# Editing a minibinder against azurin

The target is azurin, a small bacterial copper protein that carries electrons. The site combines loops and short helices, with a hydrophobic patch and several charged side chains.

Target sequence: MFLAITKSASAQGSIQKVIIKSNDGMRFDLDEIKVQSGATIELTLVHTGKRTKEEMGHNFVLLQKEVEVRSFAMSVLDEKENGYIPESKEEIISFTKVIAGGESTTITFEAPPKGIYNFLCSVPGHFGLMKGKFIVE

The binder has 82 residues and meets azurin with two helices.

Starting sequence: VVVVVLDDDDSDDVVDRLYALFWWYFRQYYMRYIENIKRQNRRHHHHHHHHHEKVEAAIDAAEKALVRAMKRLFLLLERIFQ

Predicted complex (target, then binder):
């Protein structure tokens, strides 16, 4: 049965699991995420704090190549009803909903082409401390 | 309370960090203010839809005003540190 296991492993492609944590200090625990091209990414955002969504909610937003964090974040300041995500997804590769302390959420997406991408928390004001690089190699 | 250690080589990063701190402080005051309004509204024992609608409209207007004020603050910080 090893032959079947080998073929199954080659047929599934690569799945890369990423855990990124956020907290009541308005921080991510990572400012850099590295993934492999061709991988399917399973990203889990964890909120390790205790504050409510209104007090210290966080999301994870992965931006398309060359999209600047500041300009994106300033464009969604009044999008509370949409989880601080614009209706047009042209600038976004993937995003989570806003979560409260003690919550987690998981998104799955295909790794974008090789390159360097920005990620942030788009909750108003948070991007100044909550941003980083998503590197596809 | 968050203590921000500022690096000296990136004025744009300083602006973004200061903006985050001001947003955090002013949002805490705003949240406390809104909770006080909601608490007072519950104590009135009102059954009138118009009163509840007016309170919710006032809260929504206050949030939009906060967003506008913080946009102006960001632009001011950007000009100071340019």
């Amino acid at each position: 049965m090893f032959l079947a296991i080998t073929k199954s492993a080659s047929a599934q492609g690569s799945i890369q699991k990423v855990i990124i944590k956020s907290n009541d200090g308005m921080r991510f625990d990572l400012d850099e995420i590295k993934v492999q091209s061709g991988a399917t990414i399973e990203l889990t955002l964890v909120h390790t704090g205790k504050r409510t969504k209104e007090e210290m909610g966080h999301n994870f937003v992965l931006l398309q190549k060359e999209v600047e964090v500041r300009s994106f974040a300033m464009s969604v300041l009044d999008e509370k009803e949409n989880g601080y995500i614009p209706e047009s997804k042209e600038e976004i590769i993937s995003f989570t909903k806003v979560i409260a302390g003690g919550e987690s959420t998981t998104i799955t997406f295909e790794a974008p082409p090789k390159g360097i991408y920005n990620f942030l928390c788009s909750v108003p004001g948070h991007f100044g401390l909550m941003k980083g690089k998503f590197i596809v190699e | 309370v968050v203590v921000v250690v500022l690096d000296d080589d990136d004025s744009d990063d300083v602006v973004d960090r200061l903006y985050a701190l001001f947003w955090w402080y002013f949002r805490q005051y705003y949240m406390r203010y809104i909770e006080n309004i909601k608490r007072q509204n519950r104590r009135h024992h009102h059954h009138h839809h118009h009163h509840h609608e007016k309170v919710e409209a006032a809260i929504d207007a206050a949030e939009k005003a906060l967003v506008r004020a913080m946009k102006r603050l960001f632009l001011l910080l950007e000009r100071i540190f340019q």

All structures and binding effects here are computed, and none is measured. Each round edits the parent sequence, meaning the best design so far, and is judged against it. Residues are the binder's unless labelled as azurin's.

## Round 1: Met70 to Tyr

Modeling suggests that Met70 to Tyr costs the binder affinity. Met70, on helix 2, has no stable contact with azurin, and the variant cannot be placed reliably. A rigid ring may fit poorly where a flexible chain is tolerated. The edit is dropped.

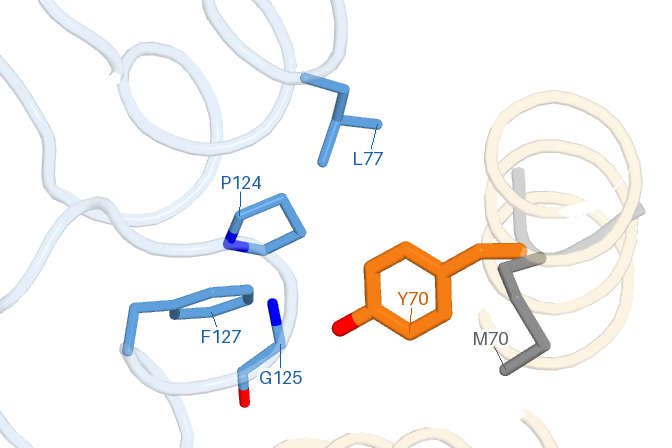
Met70 to Tyr with azurin's Leu77, Pro124, Gly125 and Phe127; close-ups show the old side chain in gray, the new in orange and target residues in blue. These views use one predicted model apiece and draw its polar contacts as dashes; the text follows the consensus of the predictions, so the two can differ.

## Round 2: Arg17 to Lys and Glu78 to Asp

In a word, the prediction for Arg17 to Lys with Glu78 to Asp is neutral. Both keep their charge and their job: Lys17 on helix 1 still rests against azurin's Leu129, and Asp78 on helix 2 still forms a salt bridge with azurin's Arg70. Neither is kept.

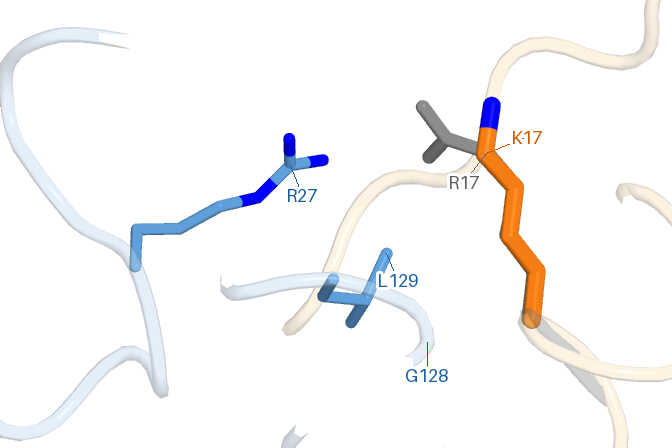
Arg17 to Lys with azurin's Arg27, Gly128 and Leu129.

## Round 3: Met31 to Leu

Once Met31 to Leu is in the sequence, expected affinity is about the same. This helix 1 position goes from grazing azurin's Glu54 to leaning on its Glu55. Neither hydrophobic side chain can pair with those charges, which may explain the tie. Met31 stays.

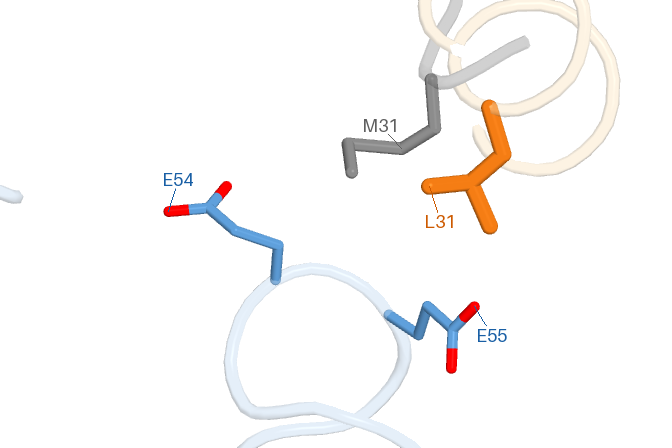
Met31 to Leu with azurin's Glu54 and Glu55.

## Round 4: Asp12 to Ser

With Asp12 to Ser, predicted binding is greatly enhanced. Asp12, on helix 1, lies against azurin's Arg70, making a salt bridge and a backbone hydrogen bond. Serine keeps only the hydrogen bond.

The contacts alone don't explain the gain. Asp16 and Glu78 already pair with that arginine, so perhaps a third acid crowds them, while a small, neutral side chain fits easily. Ser12 joins the parent sequence.

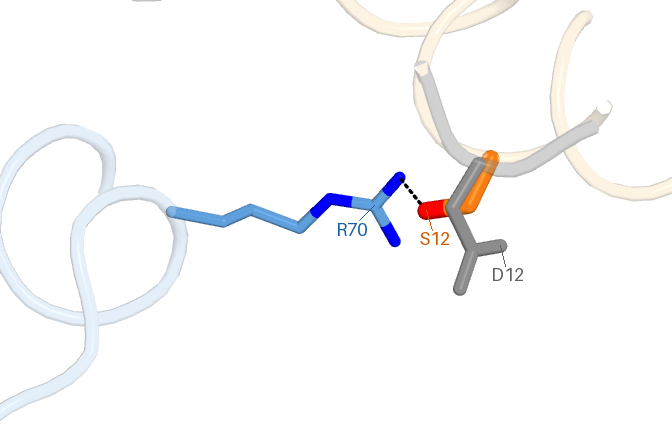
Asp12 to Ser with azurin's Arg70.

## Round 5: Val15 to Ile and Arg17 to Trp

Modeling suggests that Val15 to Ile with Arg17 to Trp weakens binding sharply. In the parent sequence, Val15 brushes azurin's Arg70 and Arg17 rests on its Leu129. The variant has no trustworthy bound arrangement. Added bulk on helix 1 is a plausible cause, but I can't assign it to either edit. Both are dropped.

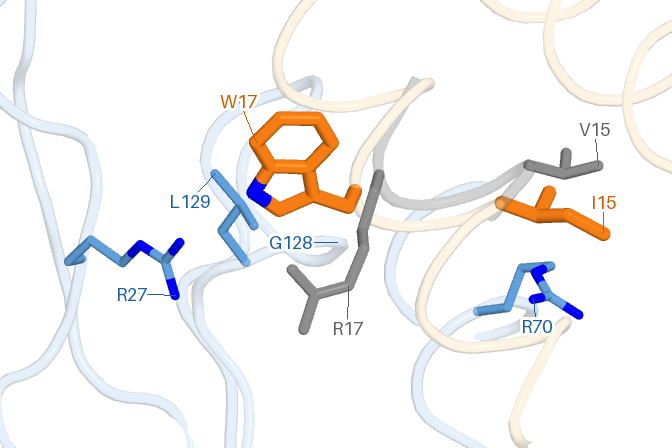
Val15 to Ile and Arg17 to Trp with azurin's Arg27, Arg70, Gly128 and Leu129.

## Round 6: Tyr30 to Phe and Phe74 to Met

My one-word summary of the prediction for Tyr30 to Phe with Phe74 to Met is better. Position 30, on helix 1, has no lasting target contact either way. On helix 2, Met74 keeps the ring's contacts with azurin's Arg70 and Met74 and also reaches its Phe127.

Elsewhere, Val67 meets azurin's Asp78, and the binder's Arg27 no longer sits near the like charge of azurin's Lys80. Flexible methionine may follow this surface better, though neither edit is tested alone. Both are carried forward.

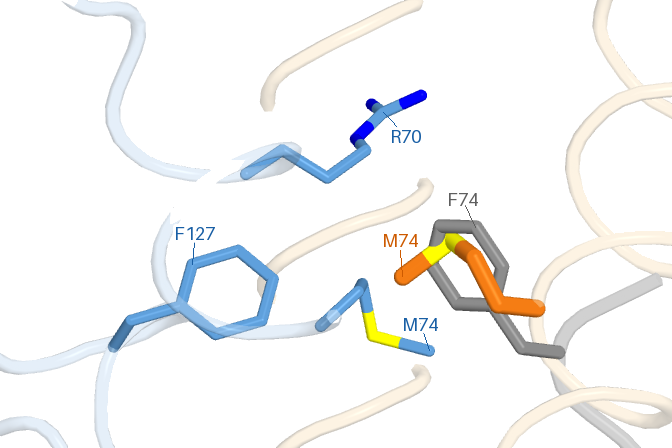
Phe74 to Met with azurin's Arg70, Met74 and Phe127.

## Round 7: Met70 to Tyr

Once Met70 to Tyr enters the updated parent sequence, predicted affinity is much lower. Here Met70 nestles against azurin's Leu77 and Pro124, whereas the tyrosine variant finds no reliable placement. The ring again seems hard to accommodate, and Met70 stays.

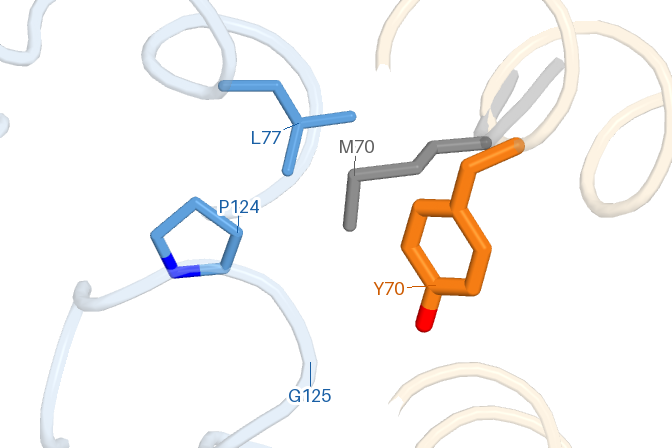
Met70 to Tyr with azurin's Leu77, Pro124 and Gly125.

## Round 8: Tyr19 to Val

With Tyr19 to Val, computed binding is greatly diminished. Tyr19 extends from helix 1 across azurin's Met74, Gly125 and Phe127. Valine holds none of these, probably because it is too short.

Trp23 gains a hydrogen bond to the backbone of azurin's Pro124, but Met31 loses azurin's Glu54 and Val67 loses its Asp78. Tyr19 is retained.

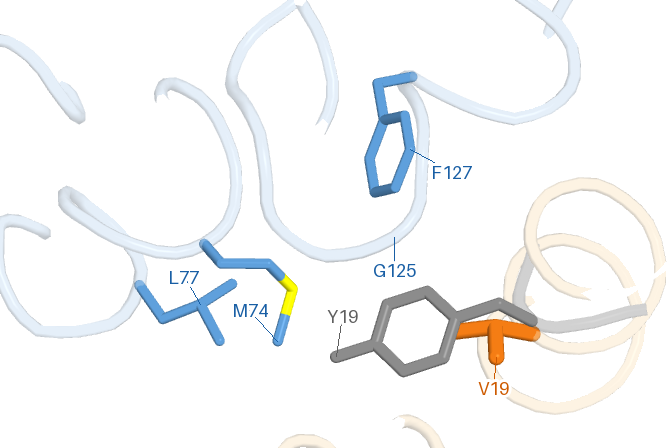
Tyr19 to Val with azurin's Met74, Leu77, Gly125 and Phe127.

## Round 9: Ala20 to Tyr

Modeling suggests a large loss of affinity upon Ala20 to Tyr. Ala20, on helix 1, sits against azurin's Gly128 and Leu129, and the variant cannot be positioned with confidence. Alanine facing glycine allows a very close approach, which a ring would probably block. The edit is dropped.

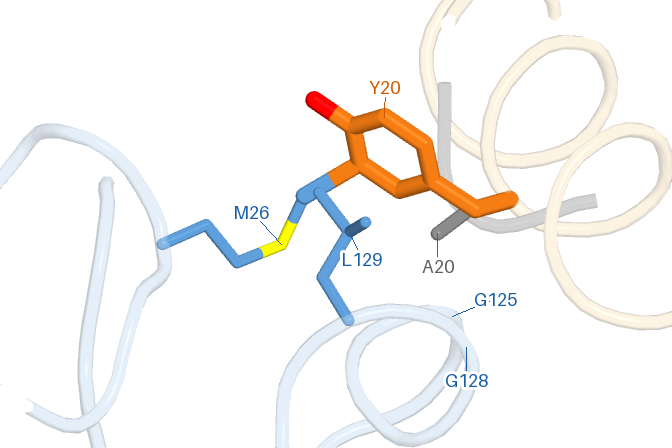
Ala20 to Tyr with azurin's Met26, Gly125, Gly128 and Leu129.

## Round 10: Ala20 to Arg

Summed up briefly, the prediction for Ala20 to Arg is much worse. Alanine's fit against azurin's Gly128 and Leu129 again gives way to an uncertain complex. Since a flexible, charged chain fares like an aromatic ring, size is the likely problem. Ala20 stays.

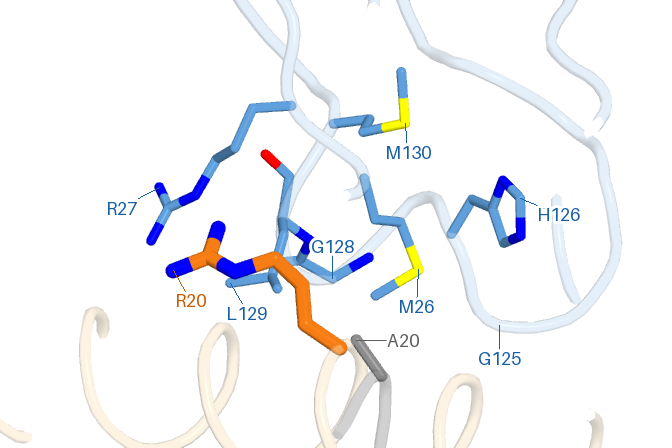
Ala20 to Arg, laid onto the parent's pose, with azurin's Met26, Arg27, Gly125, His126, Gly128, Leu129 and Met130.

## Round 11: Glu78 to Phe

Once Glu78 to Phe is in place, expected affinity is lower. The salt bridge with azurin's Arg70 becomes a packing contact. Aromatic rings can sit well against arginine, but here that appears to be a poor trade for the acid. Glu78 is retained.

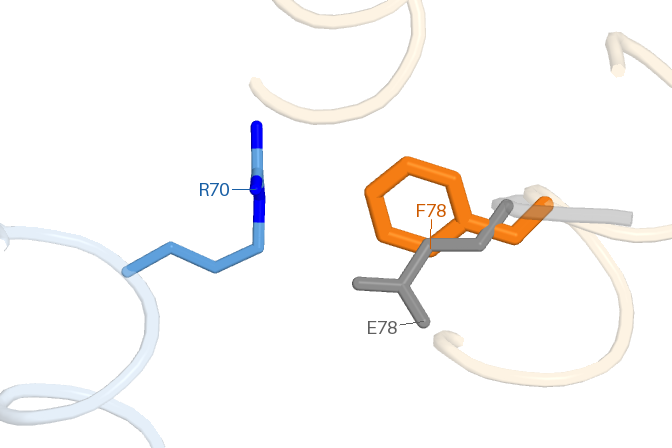
Glu78 to Phe with azurin's Arg70.

## Round 12: Lys71 to Arg and Glu78 to Leu

With Lys71 to Arg and Glu78 to Leu, predicted binding is roughly preserved. On helix 2, position 71 exchanges contact with azurin's Leu77 for a salt bridge to its Asp78. Leu78 gives up the bridge to azurin's Arg70 and only grazes it. One ion pair may offset the other, or leucine may simply be better tolerated than phenylalanine. Neither edit is kept.

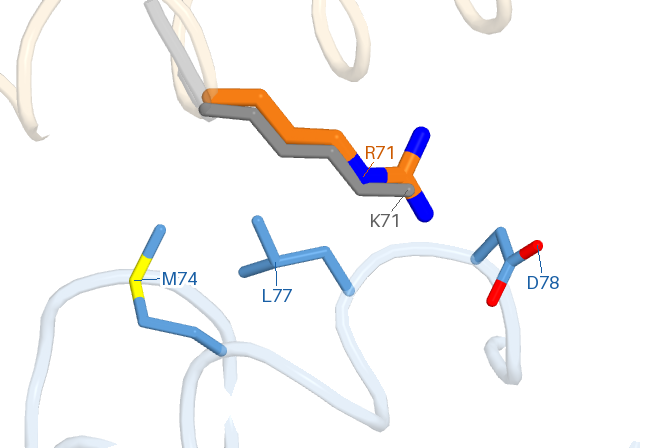
Lys71 to Arg with azurin's Met74, Leu77 and Asp78.

## Round 13: Lys38 to Arg

Modeling suggests that the binder gains affinity upon Lys38 to Arg. Lys38, on helix 1, has no persistent target contact, while the longer arginine just reaches azurin's Glu54.

Lys71 also gains a salt bridge to azurin's Asp78, although Val67 loses that residue and the binder's Met74 loses azurin's Phe127. Charge attraction may help, but so light a touch doesn't fully explain the result. Arg38 joins the parent sequence.

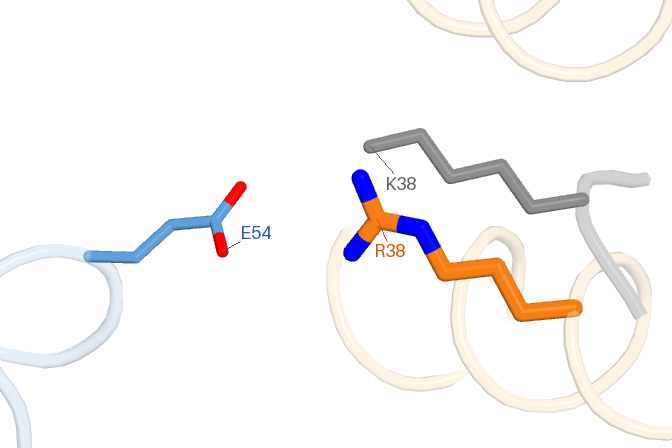
Lys38 to Arg with azurin's Glu54.

## Round 14: Met70 to Tyr

In a word, Met70 to Tyr on this background is predicted to be worse. Met70 has no consistent contact here, while Tyr70 settles against azurin's Leu77 and Gly125. Leu21 picks up azurin's Leu129, and Trp23 and Arg27 gain hydrogen bonds to the target's backbone.

However, Tyr19 loses azurin's Met74, Gly125 and Phe127. The two tyrosines seem to compete for space, which could also explain the earlier results at position 70. The edit is dropped.

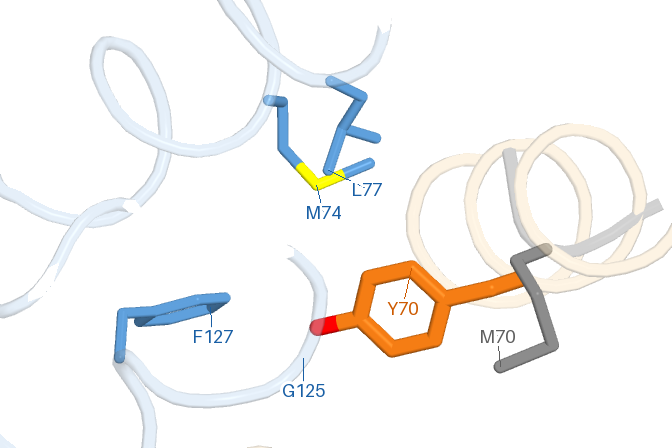
Met70 to Tyr with azurin's Met74, Leu77, Gly125 and Phe127.

## Round 15: Glu63 to Arg

Once Glu63 to Arg is in the sequence, computed affinity is essentially unchanged. This helix 2 position still lies against azurin's Lys80, but a salt bridge becomes a pairing of like charges. The contacts don't explain the tie, though the bridge may contribute little. Glu63 stays.

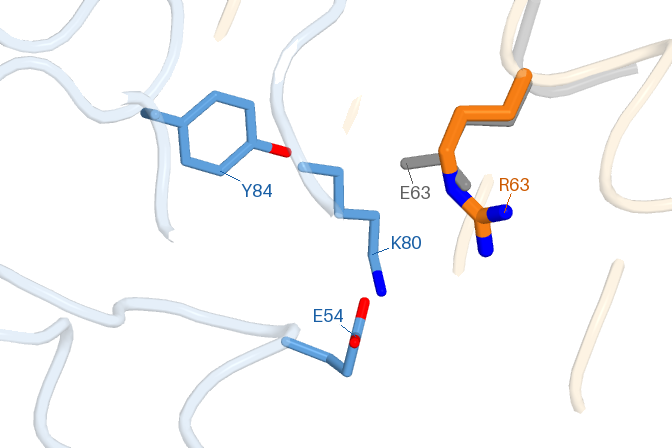
Glu63 to Arg with azurin's Glu54, Lys80 and Tyr84.

## Round 16: Met31 to Leu and Met70 to Tyr

With Met31 to Leu and Met70 to Tyr, modelled binding is greatly diminished. Position 31 shifts from azurin's Glu54 to its Glu55, and Tyr70 again takes up azurin's Leu77 and Gly125.

Tyr19 loses azurin's Met74 and Gly125, and Asp16 loses its salt bridge to azurin's Lys131, despite new contacts from Leu21, Arg27 and Gln28. Given the single edits, Tyr70 is the likelier cause, though the drop exceeds that in round 14. Both are dropped.

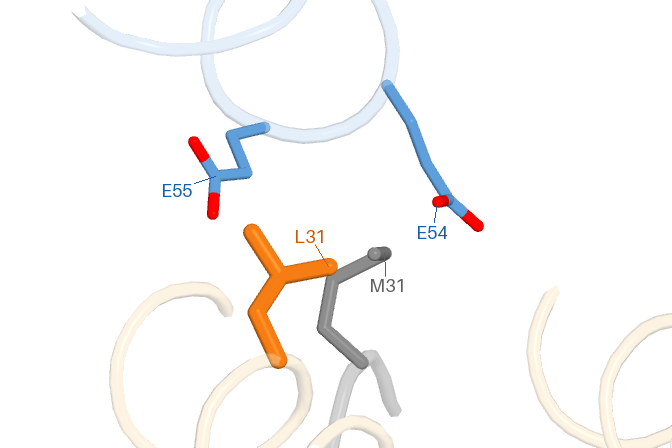
Met31 to Leu with azurin's Glu54 and Glu55.

## Round 17: Glu63 to Ser and Val67 to Phe

Modeling suggests that Glu63 to Ser with Val67 to Phe sharply reduces affinity. Ser63 lets go of azurin's Lys80, Phe67 only skims the Leu77 that valine fits against on azurin, and Lys71 loses its bridge to azurin's Asp78. Since Arg63 is tolerated, charge loss alone seems an unlikely cause. Either the shorter serine or the bulkier ring could unsettle helix 2. Neither is kept.

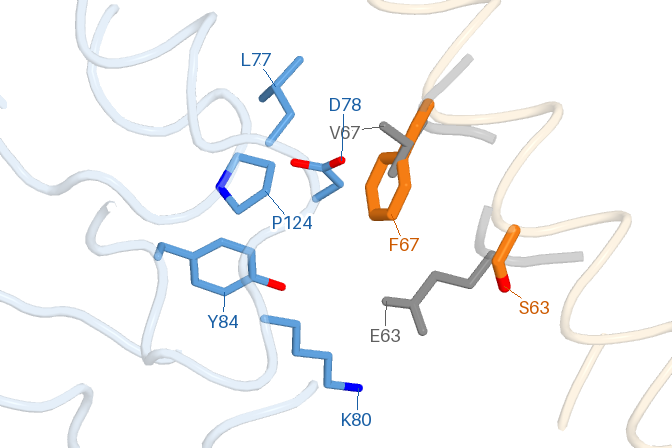
Glu63 to Ser and Val67 to Phe with azurin's Leu77, Asp78, Lys80, Tyr84 and Pro124.

## The resulting design

The best design comes from round 13 and carries Asp12 to Ser, Tyr30 to Phe, Lys38 to Arg and Phe74 to Met. It is predicted to bind far better than the start, with a confidently modelled interface.

Final sequence: VVVVVLDDDDSSDVVDRLYALFWWYFRQYFMRYIENIRRQNRRHHHHHHHHHEKVEAAIDAAEKALVRAMKRLMLLLERIFQ

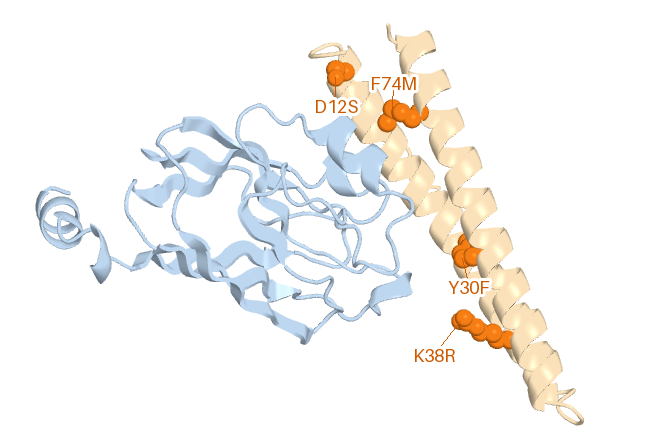
The final complex, with azurin pale blue, the binder pale orange and side chains that differ from the start as orange spheres.

## What azurin wants from a binder

On helix 1, the predictions favor a large aromatic at 19, covering azurin's Met74, Gly125 and Phe127, and a tiny side chain at 20, against its Gly128 and Leu129. Trp23 and Trp24, never edited, extend this surface to azurin's Pro124, Met26 and Met56.

Around azurin's Arg70, they favor small, neutral serine at 12 and an acid at 78, with the unedited Asp16 bridging to both Arg70 and Lys131 of the target. Arginine is preferred to lysine at 38, near azurin's Glu54.

On helix 2, the favored design sets Val67 and Lys71 against azurin's Leu77 and has methionine at 74, adopted together with Phe30. Position 63 tolerates a long side chain of either charge.

The predictions argue against shrinking Tyr19, enlarging Ala20, or placing tyrosine at 70 or phenylalanine at 78. Extra bulk at 15, 17 and 67 also deserves caution, though it appears only in paired edits.